Interviewer: The target is an anti-sigma factor antagonist: MALTIASREVDGVTVLDLNGRITLGEGSVQLREAVRDLISKGSKNILLNMGDVNYIDSSGLGELVSAFTTAKNQGASVKLLGLTKKVKDVLQLTKLYTVFDIYDDEASAIASYK

The starting minibinder is: SISDIADSVGMIFLDLDGRPNVLFEKGGKAVIERVSKEEAERVYEEHREEIEEYKRKADEVLQ

Here is the predicted structure of the unmutated complex.
Amino acid sequence: MALTIASREVDGVTVLDLNGRITLGEGSVQLREAVRDLISKGSKNILLNMGDVNYIDSSGLGELVSAFTTAKNQGASVKLLGLTKKVKDVLQLTKLYTVFDIYDDEASAIASYK
Amino acid sequence: SISDIADSVGMIFLDLDGRPNVLFEKGGKAVIERVSKEEAERVYEEHREEIEEYKRKADEVLQ
């Protein structure tokens, strides 16, 4: 099953609700294009809701890191919300857990952009 | 250079603008640094096994 992405605005933060798999091919490409589009349009506060992401491979991991890095370099901020245990374990094993700003609660994540 | 300061090297990647970056560990912290193409090539040559193991580790956990 590929990735689906829904966009919503909350208090000046663009929230992308991700559902499914962020893997080599369609899922990774969809995530890349969605984030690139937001940054190109001047979005500064981007929150990736990963509560329904149940699988990510090394390609998808690379896309997350690329999105974070590009946002930071362009004065935007990409943060993560609601990691599943499996995704959290991958980020810890790959030493990426400390790279991202990660939240368990949407209200707290939204407040962090102030 | 990155090889002089890194405790371990994890990933070399292109950002969304196509510029190379290195993810590495220094002092227990993950660091991402933008590098030239030449430096990226040097880091890969010097840390090839480490970088390939990082990729394998990620893929194994995700089975």
């Amino acid at each position: 099953m590929a990735l689906t992405i829904a966009s919503r605005e909350v208090d000046g933060v663009t929230v992308l609700d991700l559902n499914g798999r962020i893997t080599l091919g369609e899922g990774s490409v969809q995530l890349r294009e969605a984030v690139r589009d937001l940054i190109s349009k001047g979005s500064k506060n981007i929150l990736l809701n990963m509560g329904d992401v149940n699988y990510i491979d090394s390609s998808g991991l690379g896309e997350l890191v690329s999105a974070f890095t590009t946002a930071k370099n362009q004065g935007a901020s990409v943060k993560l919300l609601g990691l599943t245990k499996k995704v959290k374990d991958v980020l810890q094993l790959t030493k990426l857990y400390t790279v991202f700003d990660i939240y368990d609660d949407e209200a707290s994540a939204i407040a962090s952009y102030k | 250079s990155i090889s002089d300061i890194a405790d371990s090297v994890g990933m070399i990647f292109l950002d969304l603008d196509g510029r190379p970056n290195v993810l590495f560990e220094k002092g227990g912290k993950a660091v991402i640094e933008r590098v030239s193409k030449e430096e990226a090539e040097r880091v890969y040559e010097e840390h090839r096994e480490e970088i390939e193991e990082y990729k394998r580790k990620a893929d194994e956990v995700l089975q």

Where do they meet?

Designer: On a mostly helical face. Binder strands and a loop cover the target around R32, S66, T69 and L96, while a binder helix lies by target S58, V90 and T94. All structures and outcomes here are computed, not measured.

Interviewer: Binder N21 grazes target T69. Quick sanity check on N21T: predicted gain, loss, or wash?

Designer: Loss. The candidate has no reliable placement, and so faint a contact doesn't explain why.

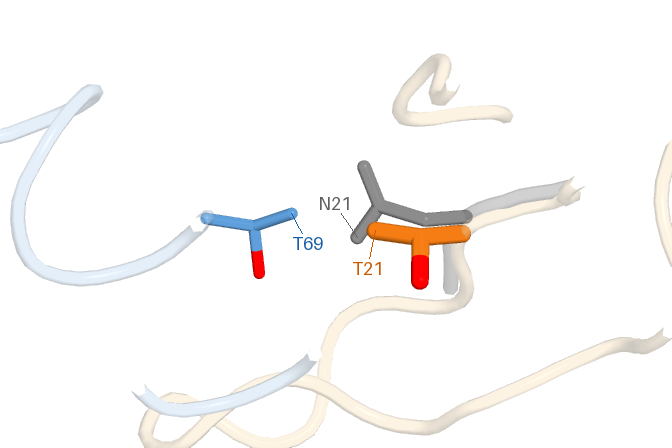
N21T near target T69, with the old side chain gray, the new one orange and target residues blue. Dashes in these pictures mark polar contacts in a single prediction; the text goes by what most predictions agree on, which may be fewer bonds.

Interviewer: Binder L16 nestles among target R32, V35, R36, S66, A67 and T70, its backbone hydrogen-bonding to R36 and T70. Is L16S neutral for predicted binding?

Designer: No, it's detrimental. The placement becomes uncertain, probably because small, polar serine leaves that pocket unfilled.

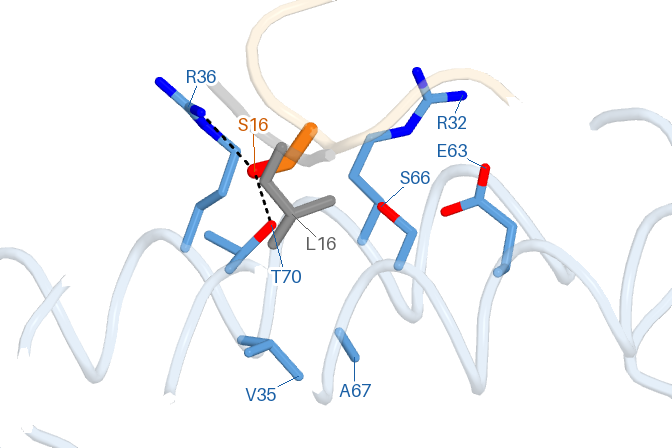
L16S with target R32, V35, R36 and T70.

Interviewer: Is it true that L16E, in the same pocket, would leave predicted binding unaffected?

Designer: No, binding would drop, with no dependable complex. Despite the nearby arginines, burying a charge beside target V35 and A67 is probably costly.

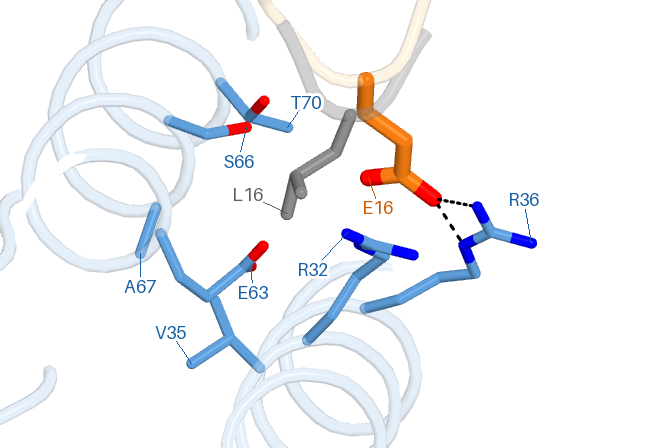
L16E with target R32, V35, R36 and A67.

Interviewer: Binder A30 skims target K95, T98 and V99, and binder R34 hydrogen-bonds to target N73. With the pocket leucine also replaced, is L16R/A30D/R34N a predicted affinity gain?

Designer: No, it reduces affinity sharply, and the placement is unresolved. Arginine among the target's arginines may be repelled, but no single replacement can be blamed.

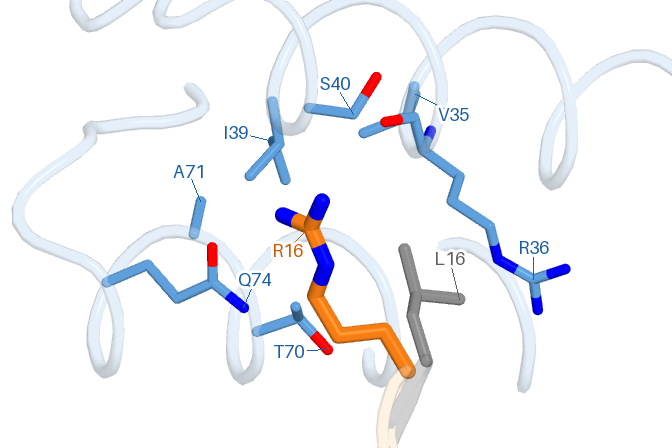
L16R, laid onto the earlier design's pose, with target V35, R36 and T70.

Interviewer: Binder L23 rests against target L96. Is L23P a predicted gain, loss, or wash?

Designer: A large loss, with no trustworthy complex. Proline lacks a backbone NH and probably disrupts the binder's strand.

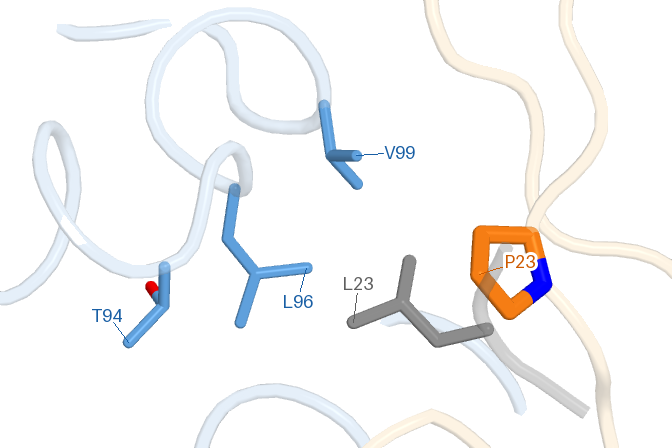
L23P with target T94, L96 and V99.

Interviewer: Binder D59 hydrogen-bonds to target S58, and binder V61 touches target V90 and L93. Is L16S/D59R/V61Y, which also alters the pocket residue, predicted to be neutral?

Designer: No, it's strongly detrimental, and the placement is uncertain. It fares worse than L16S alone, suggesting that the helix replacements together add harm.

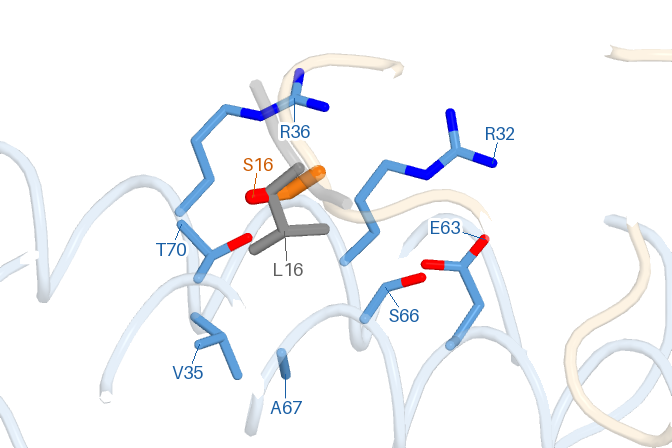
L16S, laid onto the earlier design's pose, with target R32, V35 and T70.

Interviewer: Binder F13 lies against target V65, S66 and T69. Would F13W leave predicted binding unaffected?

Designer: No, binding would drop. No clear arrangement emerges; tryptophan may be too bulky there.

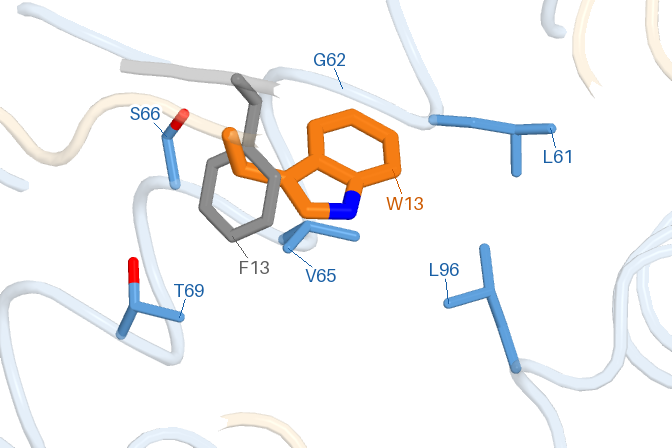
F13W with target V65, S66 and T69.

Interviewer: Binder D15 also touches target T69. Does F13Y/D15F/L16N, replacing it along with that ring and the pocket leucine, raise predicted affinity?

Designer: No, it reduces affinity, leaving the placement unsettled. Polar asparagine in the pocket is a suspect, though not isolated. The start remains the running best.

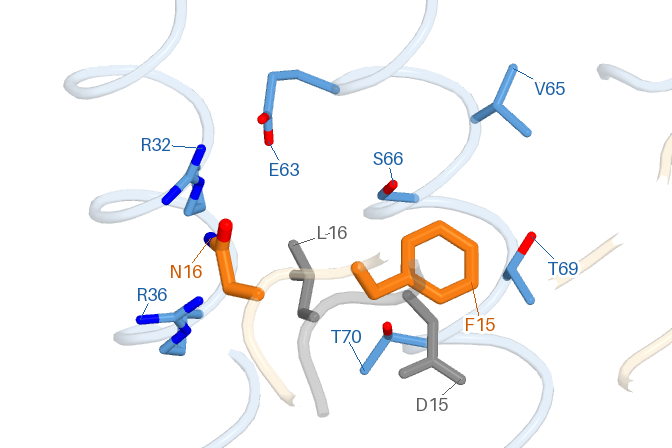
L16N and D15F, laid onto the earlier design's pose, with target R32, T69 and T70.

Interviewer: Binder Y54 touches target T94 and hydrogen-bonds to its backbone, binder A58 brushes target L61 and T94, and binder E60 has no lasting contact. Y54H/A58V/E60K: predicted gain, loss, or wash?

Designer: Gain, making this the running best. Binder H54 keeps touching target T94 without the hydrogen bond, binder V58 reaches target V90, and binder K60 stays unengaged. Binder A30 gains a backbone hydrogen bond to target T98, while binder V61 loses target L93. Valine's added nonpolar surface may help, but the credit can't be divided.

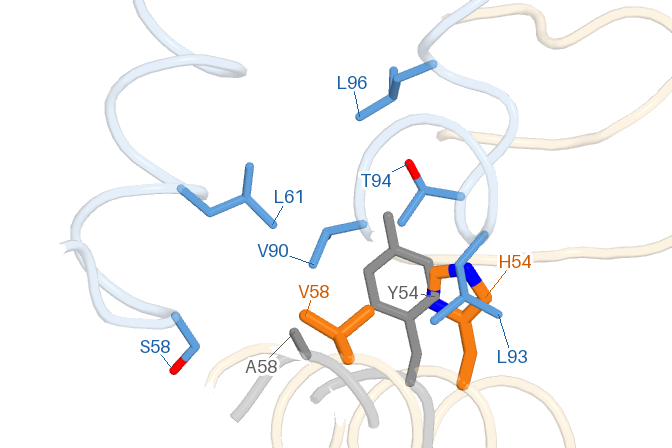
A58V and Y54H with target L61, V90 and T94.

Interviewer: Binder L16 still fills its pocket, though without the target R36 contacts. Is L16V neutral for predicted binding?

Designer: No, it's highly detrimental, with no credible placement. Being nonpolar apparently isn't enough: valine is shorter and branches nearer the backbone.

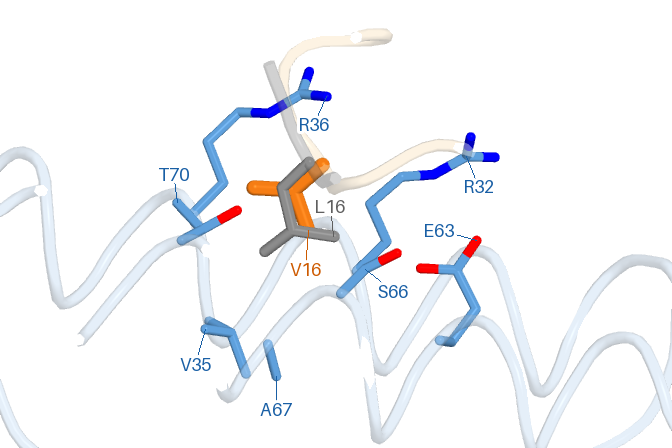
L16V with target R32, V35, A67 and T70.

Interviewer: Binder D59 still hydrogen-bonds to target S58. Would D59S leave predicted binding unaffected?

Designer: No, binding would drop. Serine, probably too short, makes no stable contact. Binder V58 and V61 pick up target T94 and L93, but binder A30 loses target K95 and T98, and binder I32 loses target F68.

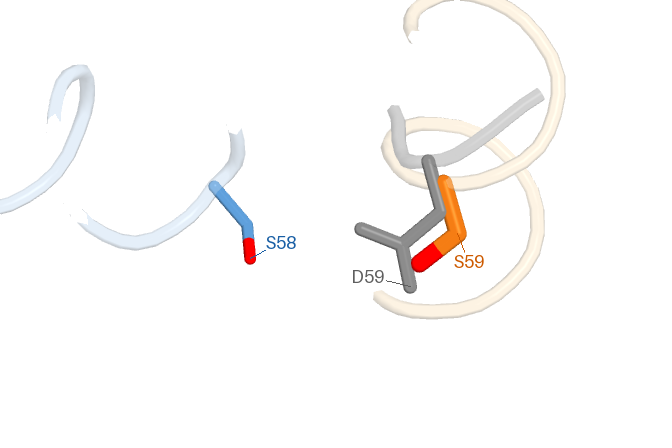
D59S with target S58.

Interviewer: Binder K55 has no persistent contact in the running best. Is K55Y a predicted gain-of-affinity replacement?

Designer: Yes, affinity improves, and it carries forward. The tyrosine only grazes target S58, which hardly explains the gain.

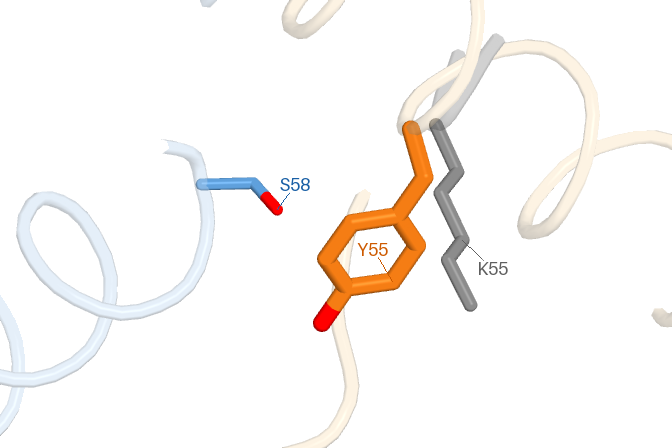
K55Y with target S58.

Interviewer: Binder H54 leans on target T94. Is H54F a predicted gain, loss, or wash?

Designer: A large gain, and the new running best. Phenylalanine touches the same residue; a nonpolar ring probably suits the threonine's methyl group better and costs less to bury.

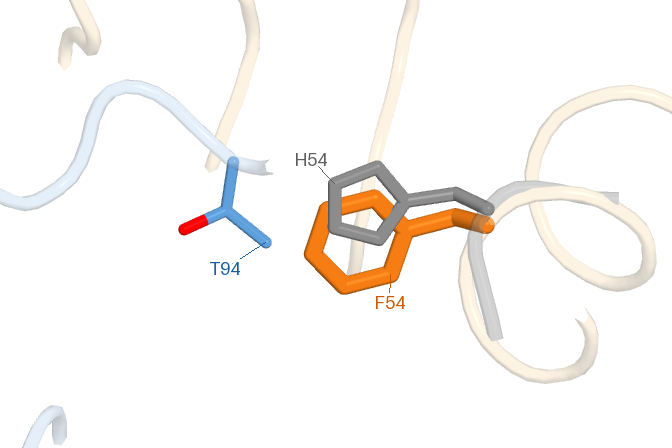
H54F with target T94.

Interviewer: Binder F13 still spans target V65, S66 and T69. Is F13L predicted to be neutral?

Designer: No, it's detrimental. Leucine keeps target V65 and S66 but misses T69. Binder I32 gains target V65 and binder D59 bonds to the target S58 backbone, while binder K57 loses target L93. With tryptophan also losing, phenylalanine seems the best fit tried.

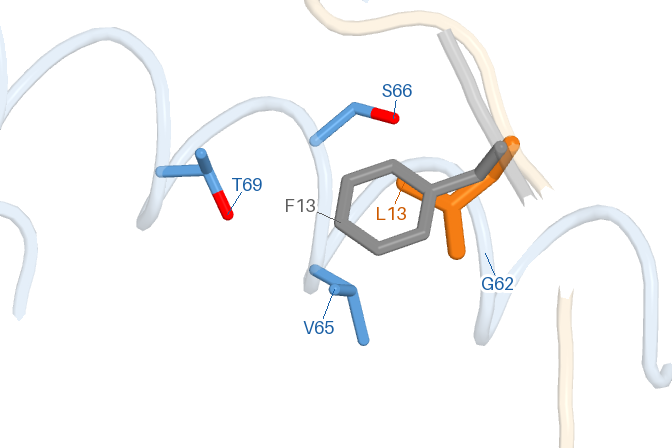
F13L with target V65, S66 and T69.

Interviewer: Binder M11 lightly brushes target G62 and V65. Would M11L leave predicted binding unaffected?

Designer: No, binding would drop steeply. Leucine holds no contact, and binder K57 loses target L93. Those small changes don't account for so large a fall.

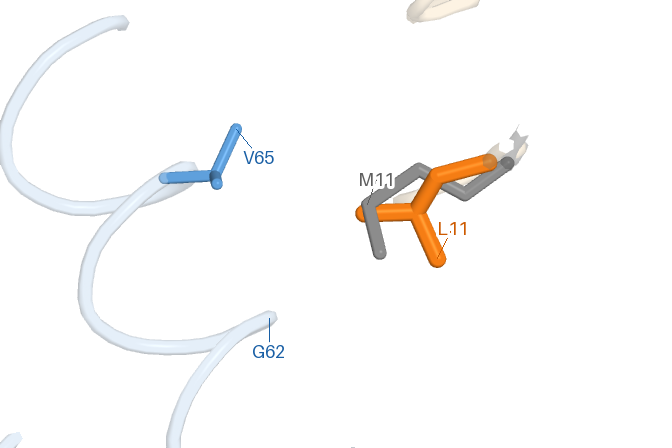
M11L with target G62 and V65.

Interviewer: Binder L23 touches target L96, binder L62 meets target I56, D57 and V90, and binder Q63's backbone hydrogen-bonds to target K86. Does L23F/L62F/Q63W raise predicted affinity?

Designer: No, it reduces affinity greatly. Binder F23 keeps target L96, binder F62 trades target D57 for Y55 and K86, and binder W63 makes no lasting contact. Binder E25 gains a salt bridge to target K95, and binder V61 a backbone bond to target K86, but binder A30 loses target K95, L96 and T98. The combined bulk may shift the binder.

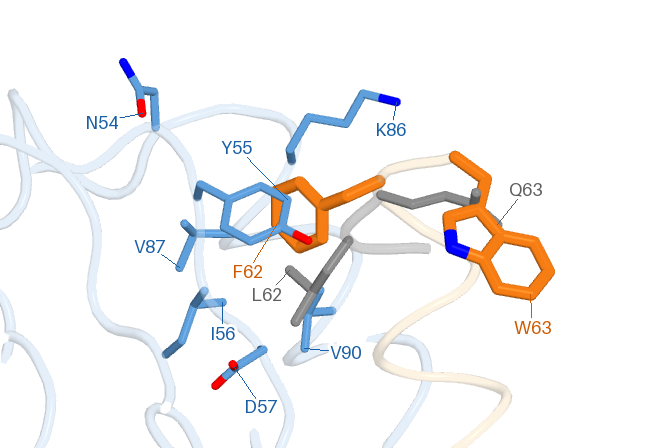
L62F and Q63W with target Y55, I56, K86 and V90.

Interviewer: Which design is best overall?

Designer: The one carrying Y54F/K55Y/A58V/E60K, predicted to bind far better than the start, with a confidently modelled interface: SISDIADSVGMIFLDLDGRPNVLFEKGGKAVIERVSKEEAERVYEEHREEIEEFYRKVDKVLQ

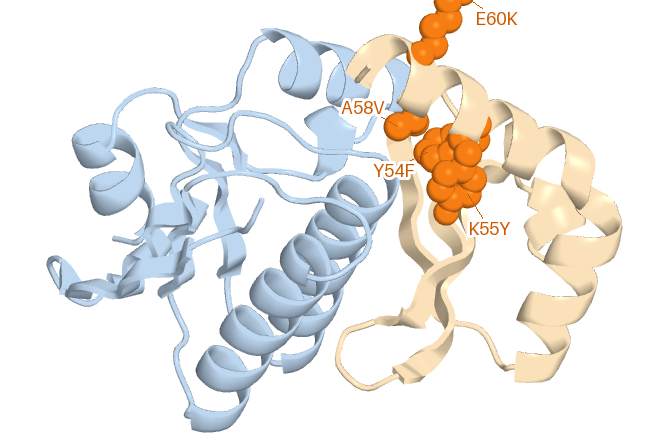
The final complex, target pale blue and binder pale orange, with side chains that differ from the start as orange spheres.

Interviewer: What does this target want from a binder?

Designer: The predictions favor leucine at binder 16 in the pocket by target V35 and A67, phenylalanine at 13 across target V65 to T69, leucine at 23 against target L96, and methionine at 11. On the binder helix, they favor phenylalanine at 54 against target T94, with tyrosine at 55 and aspartate at 59 by target S58. Valine at 58 meets target V90, though its benefit is never isolated. They disfavor polar, charged or shorter side chains at binder 16, resizing 13, proline at 23, and enlarging 23, 62 and 63 together.